Editing a nanobody against RutC family protein C23G10.2

Our target is RutC family protein C23G10.2: MSRQHVSSGGAWEAQVGYARAVRVGPTVHLSGTTAPGADARAQTEAIFEIAEKALAALGARLEDVVRTRMYVIDIEKDWPAIAEVHQARLGKTPPAATMVQVAKFIAPEVKVEIEMEAIIPGQSSL

Our starting nanobody, numbered sequentially like the target: QVQLQESGGGLVQPGGSLRLSCAASGTISDVGALGWYRQAPGKERELVASIVGDKVPSYAESVEGRFTISRDNVKNTLYLQMNSLKPEDTAMYYCRDWDSQSWGQGTQVTVSS

Structure prediction before any mutation:
């Protein structure tokens, strides 16, 4: 299967050796994504904007997302806002999902990080 | 590497307006996030406004309704229009590119009567 990736010039990509997203055949993997925002809702909204564009660069749409993992710094406070955005963007084609609290992110301002997996239906390798 | 340069700060009376600019040199992702931050004396640096591409922006509660962030992808420039300025808006203002984690050197905004 052919392999493609998208880079975003992130500070960590070259240092750690990862890409924004990777495609192998019909399968697309989005790296854990964070974004600026004053609260968890704003960060989650921005994450979905970034994710949608990264997936599109590899031929996938949000409706092709089959798996999400949501990592949250303060789940009791922020889960309702994060879930609301997740429902608004993915609820018509609901993926398998995980939401858990984590102890720490590298950047102290981050409230939520999301990774995604997508499968493009009926597609051959690019 | 992205290099960022802020301008447009200065001294202004309460209720006044300023427009900050952030010129970027190098490649900035058209899908990435850009933001304005500020740091007042003795305080932590805080997010003021952010924008992903040219989509709907996000604002800190303390500035919502008064500040407007915008982006000109052709000029590779980020803007912050600041209206109805208050003394508590006095700070060094920085622009930031989220993907590269680059910061500008900052521009001072001072609001005093």
């Amino acid at each position: 299967m052919s392999r493609q990736h998208v880079s975003s010039g992130g500070a960590w990509e070259a240092q750690v050796g990862y890409a924004r997203a990777v495609r192998v055949g019909p399968t697309v993997h989005l790296s854990g994504t964070t974004a600026p925002g004053a609260d968890a809702r704003a960060q989650t909204e921005a994450i979905f904007e970034i994710a949608e564009k990264a997936l599109a660069a590899l031929g996938a749409r949000l409706e092709d997302v089959v798996r999400t993992r949501m990592y949250v710094i303060d789940i009791e406070k922020d889960w309702p806002a994060i879930a609301e955005v997740h429902q608004a963007r993915l609820g018509k084609t609901p993926p398998a999902a995980t939401m858990v609290q984590v102890a720490k992110f590298i950047a102290p301002e981050v409230k939520v990080e999301i990774e995604m997996e997508a499968i493009i239906p009926g597609q051959s390798s690019l | 590497q992205v290099q960022l340069q802020e301008s447009g700060g200065g001294l202004v009376q309460p209720g006044g307006s300023l427009r900050l600019s952030c010129a970027a040199s190098g490649t900035i992702s058209d899908v990435g996030a850009l933001g304005w931050y500020r740091q007042a004396p003795g305080k932590e640096r805080e997010l003021v406004a952010s924008i992903v591409g040219d989509k709907v922006p996000s604002y800190a509660e303390s500035v919502e309704g008064r500040f407007t962030i915008s982006r000109d992808n052709v000029k590779n420039t980020l803007y912050l229009q600041m209206n109805s300025l208050k003394p508590e808006d006095t700070a060094m203002y920085y622009c930031r590119d989220w993907d590269s984690q680059s910061w500008g050197q900052g521009t001072q905004v001072t609001v005093s009567s």

The structures are computed, so take every binding effect as a prediction, not a measurement.

Trial 1. We begin in CDR1 with D30→A, where the aspartate only grazes the target's K53. Carrying this edit, the binder forms a predicted interaction that roughly matches that of the parent sequence, our best design so far. Alanine finds no steady partner, so the aspartate probably contributes little. We keep D30.

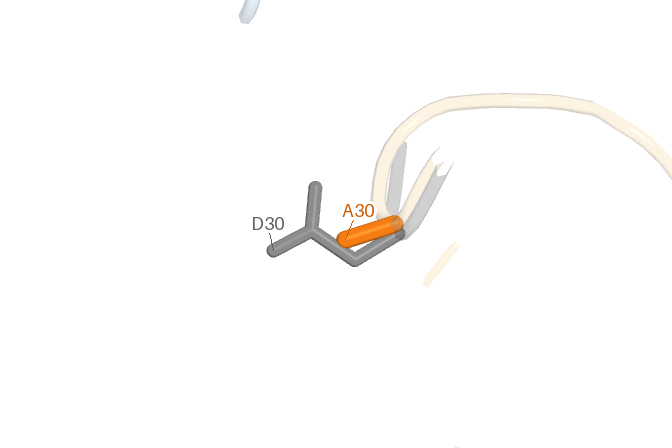
D30→A has no target residue near enough to draw; close-ups show old side chains in gray, new ones in orange and target residues in blue. The close-ups each come from a single predicted structure, whose polar contacts are dashed; only those that persist from model to model count as bonds in the text.

Trial 2. Next come V52→F and K55→S in CDR2. V52 rests against the target's helical A46 and E49, while K55 brushes E49 and K53. This binder is predicted to underperform the parent sequence badly. No reliable pose emerges, so crowding by the phenylalanine is only a guess.

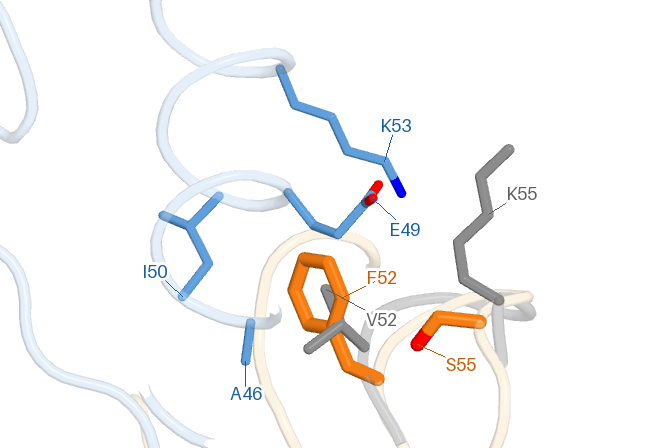
V52→F and K55→S beside target A46, E49, I50 and K53.

Trial 3. Now we pair V52→I, at that same helix, with R96→Y and D99→N in CDR3. R96 forms a salt bridge with target E109; D99 forms one with target R20 and a backbone hydrogen bond with A11. The variant's estimated affinity is far lower than the parent sequence's. Its pose is uncertain. Removing both charges may be costly, but we cannot separate the edits.

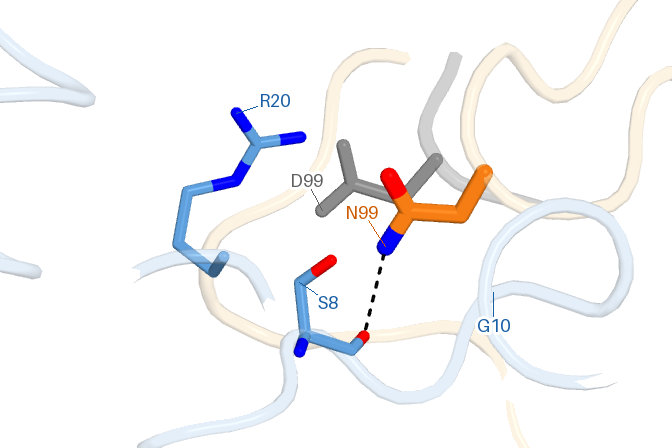
D99→N with target S8, G10 and R20.

Trial 4. Consider V31→F in CDR1 and V56→Y in CDR2. V31 touches target K53, and V56 has no steady partner. With these edits, the modelled interaction is stronger than the parent sequence's. F31 reaches the target's V6, S8, K53 and A54, while Y56 lies against E49. The rings plausibly cover surface that valine cannot reach. We carry both forward.

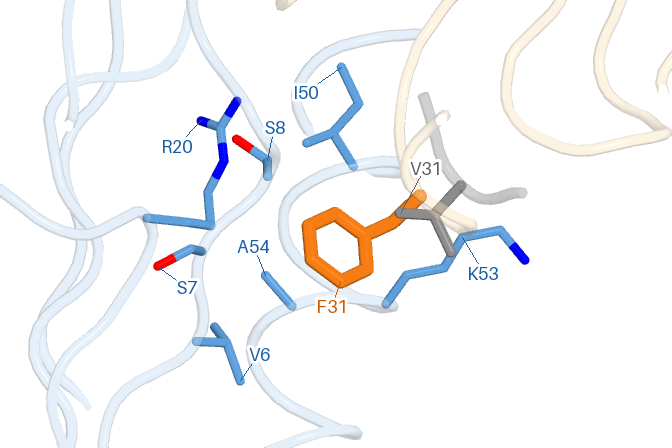
V31→F among target V6, S8, R20, I50, K53 and A54.

Trial 5. We try D30→Y, replacing the aspartate that skims target K53. This binder is predicted to underperform the parent sequence. The tyrosine settles against K53, but that added contact doesn't explain the decline. D30 stays.

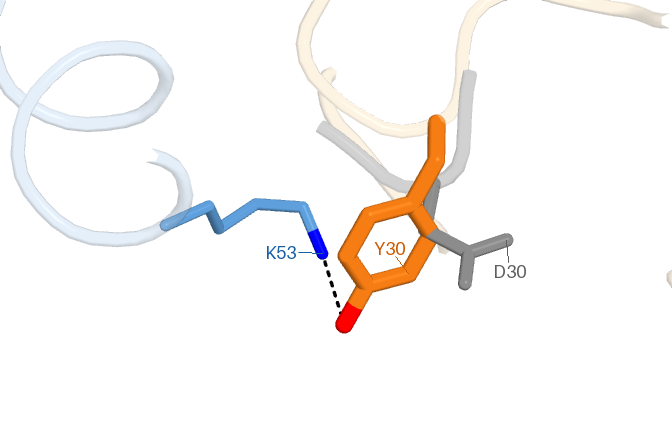
D30→Y next to target K53.

Trial 6. F31→I replaces the ring touching target V6, S8, K53 and A54. The variant's affinity is estimated to be close to the parent sequence's. Isoleucine keeps only K53 and A54, suggesting that hydrophobic contact with the helix matters more than aromaticity. We retain F31.

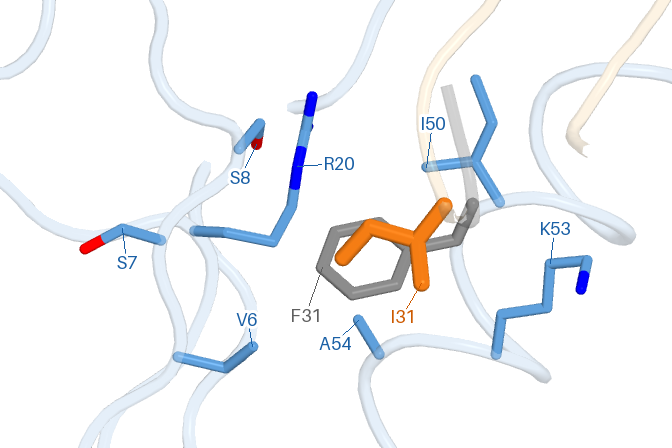
F31→I with target V6, S8, I50, K53 and A54.

Trial 7. Here we combine D30→L, F31→R and, in CDR2, Y59→F. D30 grazes target K53, F31 spans V6 to the helix, and Y59 has no steady contact. The predicted interaction is weaker than the parent sequence's. L30 finds no partner, R31 merely brushes K53, and F59 brushes A38. The binder's S58 gains a hydrogen bond to A38's backbone, but its S29, L47 and V52 lose contacts. Reduced packing is a likely cause.

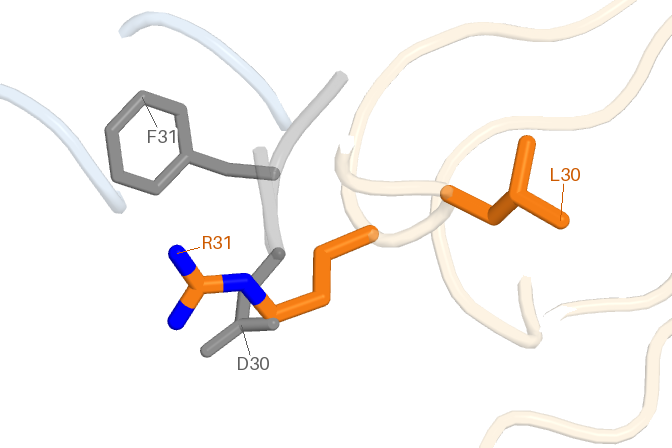
F31→R and D30→L, with the earlier binder overlaid on the new pose and no target residue near enough to draw.

Trial 8. Back in CDR3, we make W98→I and D99→E. W98 hydrogen-bonds to target T34, including its backbone, and nestles against T34, A35, P36, E109 and V110. D99 engages R20 and A11. This binder is expected to underperform the parent sequence by a wide margin. It has no dependable pose. Isoleucine lacks tryptophan's broad ring and donor nitrogen, and glutamate lengthens the acid's reach; either could matter.

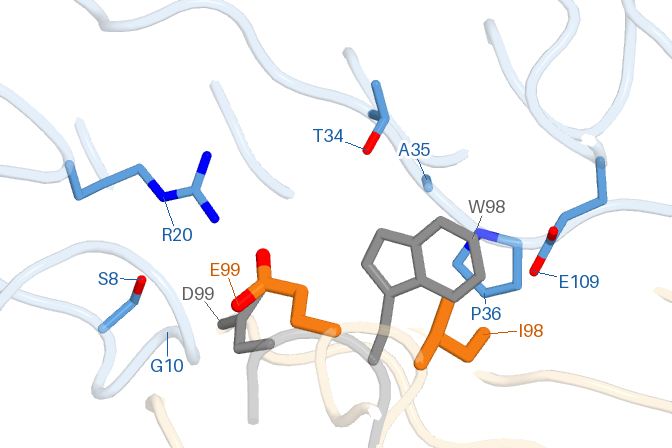
W98→I and D99→E, overlaid on the earlier pose, with target R20, T34, A35, P36 and E109.

Trial 9. Take S50→F and S58→D in CDR2, with R96→E. S50 touches target P36, S58 skims A42, and R96 pairs with E109. Estimated affinity falls below the parent sequence's. F50 adds contact with G37 and A46, D58 still skims A42, and E96 has no steady partner. Placing an acid near E109 may outweigh the extra packing.

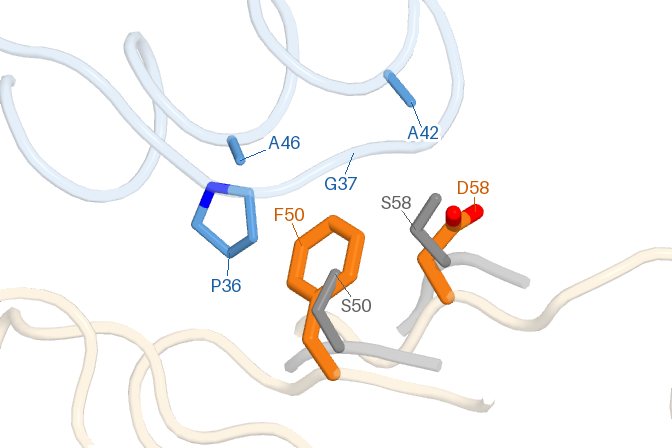
S50→F and S58→D near target P36, G37, A42 and A46.

Trial 10. We now make D30→E and, in CDR3, Q101→Y. D30 lightly touches target K53; Q101 holds no steady contact. Carrying these edits, the binder forms a much weaker predicted interaction than the parent sequence does. E30 still grazes K53, and Y101 meets target A107. These contacts don't account for so large a drop.

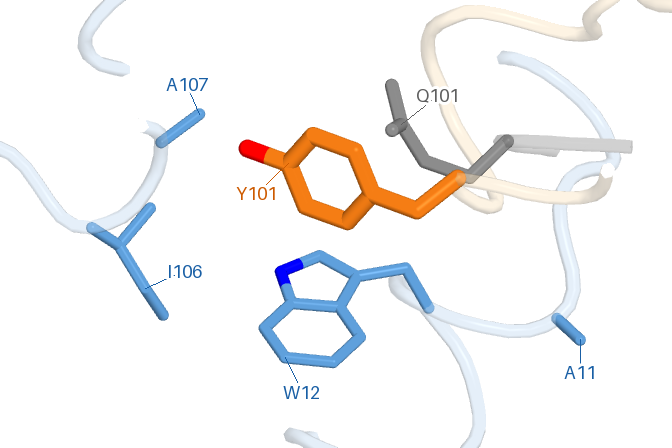
Q101→Y with target A11, W12, I106 and A107.

Trial 11. The edits are F31→W, Y56→F and R96→L. F31 touches target V6, S8, K53 and A54, Y56 touches E49, and R96 pairs with E109. This binder is predicted to roughly match the parent sequence. W31 trades V6 for R20 and I50, F56 keeps E49, and L96 loses the salt bridge. That bridge may be dispensable, or the larger ring may compensate. We adopt none of these edits.

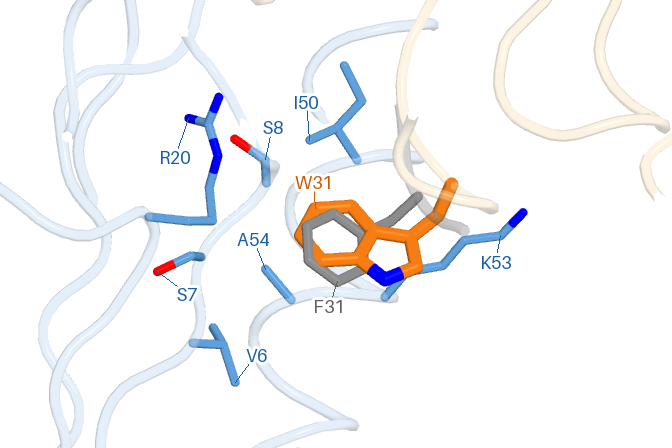
F31→W among target S8, R20, I50, K53 and A54.

Trial 12. G53→V changes a CDR2 glycine that only brushes the target's own K53. The variant's affinity is estimated to be higher than the parent sequence's. Valine fits against target I50 and K53, probably filling space that glycine leaves empty. The binder's D30 backbone also gains a hydrogen bond to K53, though V52 lets go of E49. We carry V53 forward.

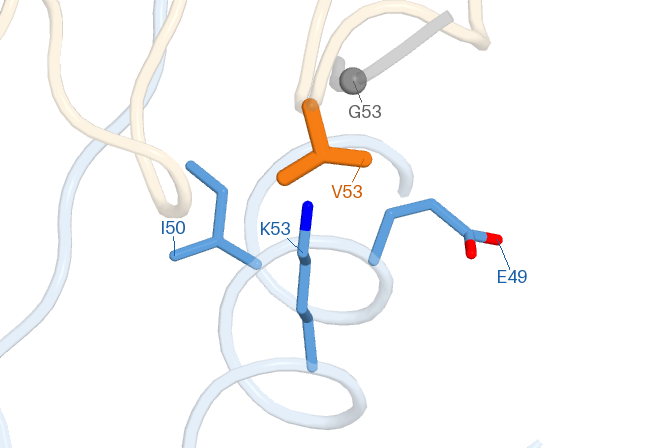
G53→V beside target E49, I50 and K53.

Trial 13. Next are S29→G in CDR1, F31→W and S50→R. S29 touches target S8 and hydrogen-bonds to its backbone, F31 now meets V6, K53, A54 and A57, and S50 touches P36. The modelled interaction is weaker than the parent sequence's. W31 adds S8, and R50 hydrogen-bonds to the backbones of P36 and A42, but G29 scarcely reaches S8. The lost serine bond or the bulky arginine could be responsible.

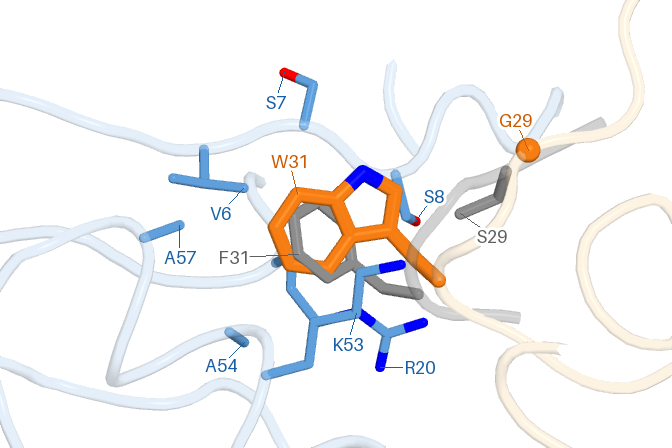
F31→W and S29→G with target V6, S8, K53, A54 and A57.

Trial 14. We combine D30→Y with P57→T in CDR2 and S100→T in CDR3. D30's backbone bonds to target K53, P57 has no steady partner, and S100 grazes A11. This binder is predicted to outbind the parent sequence. Y30 keeps that bond, lies against V6, S8 and K53, and forms a backbone-to-backbone bond with S8. T57 stays out of steady contact, and T100 skims G9 through A11. The binder's K55 gains a salt bridge with target E49, F31 trades V6 for I50, and V52 reaches P36, while S29 releases S8. Given trial 5, tyrosine's value likely depends on its surroundings. All three edits go forward.

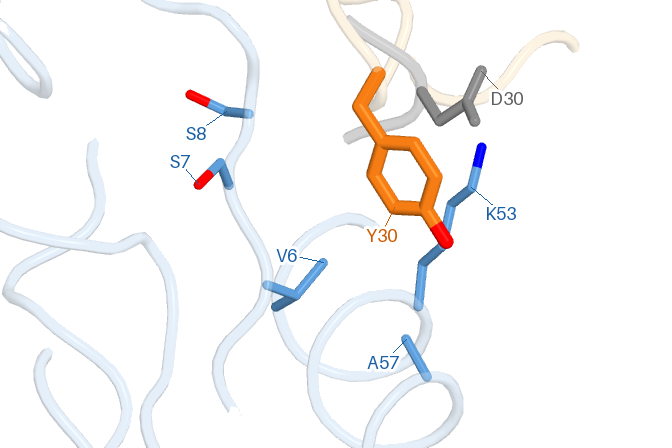
D30→Y with target V6, S7, S8, K53 and A57.

Trial 15. We make F31→R alone, replacing a ring that now touches target S8, R20, I50, K53 and A54. Estimated affinity is far below the parent sequence's. Arginine only brushes S8, and the binder's Y30 loses its backbone bond there. A positive charge probably suits this partly hydrophobic patch poorly, flanked as it is by R20 and K53.

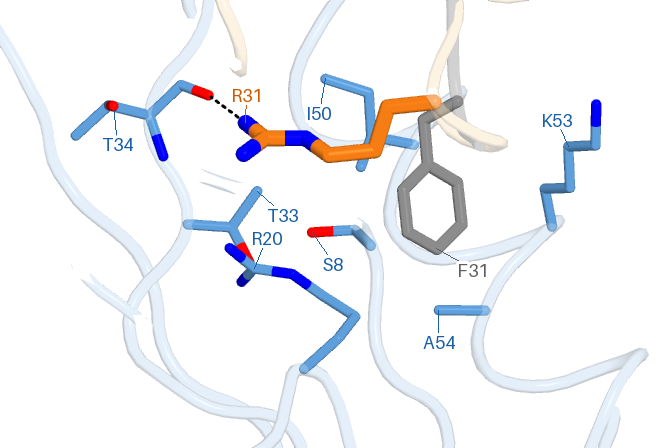
F31→R among target S8, R20, I50, K53 and A54.

Trial 16. In CDR2 we make V53→F, Y56→S and S58→G. V53 touches target E49, I50 and K53, Y56 covers E45, A46 and E49, and S58 skims G37 and A42. The predicted interaction is much weaker than the parent sequence's. F53 keeps valine's partners, S56 retains only E49, and G58 has none. The binder's S29 regains its S8 bond, but Y30 loses S8 and V52 loses P36. Reduced helix coverage or crowding by F53 may be to blame.

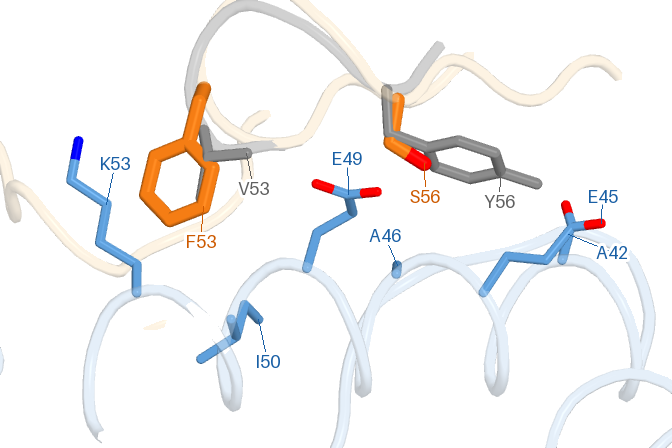
V53→F and Y56→S along target E45, A46, E49, I50 and K53.

Our best design is therefore the one from trial 14, carrying D30→Y, V31→F, G53→V, V56→Y, P57→T and S100→T. It is predicted to bind far better than the start, with a confidently modelled interface: QVQLQESGGGLVQPGGSLRLSCAASGTISYFGALGWYRQAPGKERELVASIVVDKYTSYAESVEGRFTISRDNVKNTLYLQMNSLKPEDTAMYYCRDWDTQSWGQGTQVTVSS

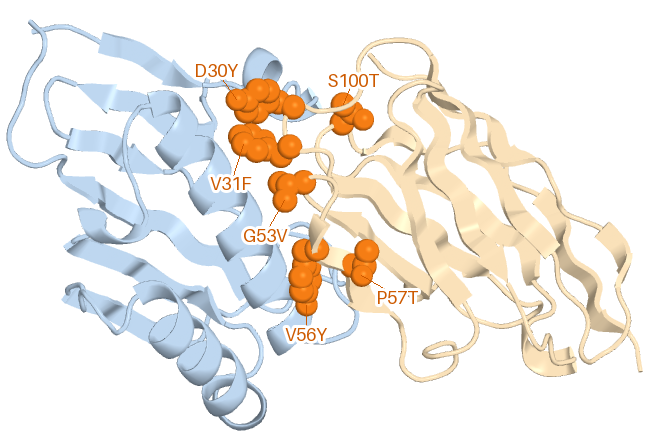
The final complex, with the target pale blue, the binder pale orange and changed side chains as orange spheres.

So what does this target want? The predictions favor hydrophobic coverage of its helix from E45 to A54. That means phenylalanine or isoleucine at binder position 31, compact valines at 52 and 53, and an aromatic ring at 56, with K55 pairing with target E49. Y30 links the helix to target S8, but is favored only alongside the later edits.

They also favor keeping the binder's W98 on target T34 to P36, with A33, L47 and a small S50 around that proline, and D99 facing R20. R96 pairs with target E109 but may be replaceable. These residues are either unchanged or edited only in groups, so their individual worth is uncertain.

Above all, the predictions argue against arginine at binder position 31. More tentatively, they discourage an acid at 96, extra bulk at 50, 52 or 53, serine at 56, and changing W98 and D99 together.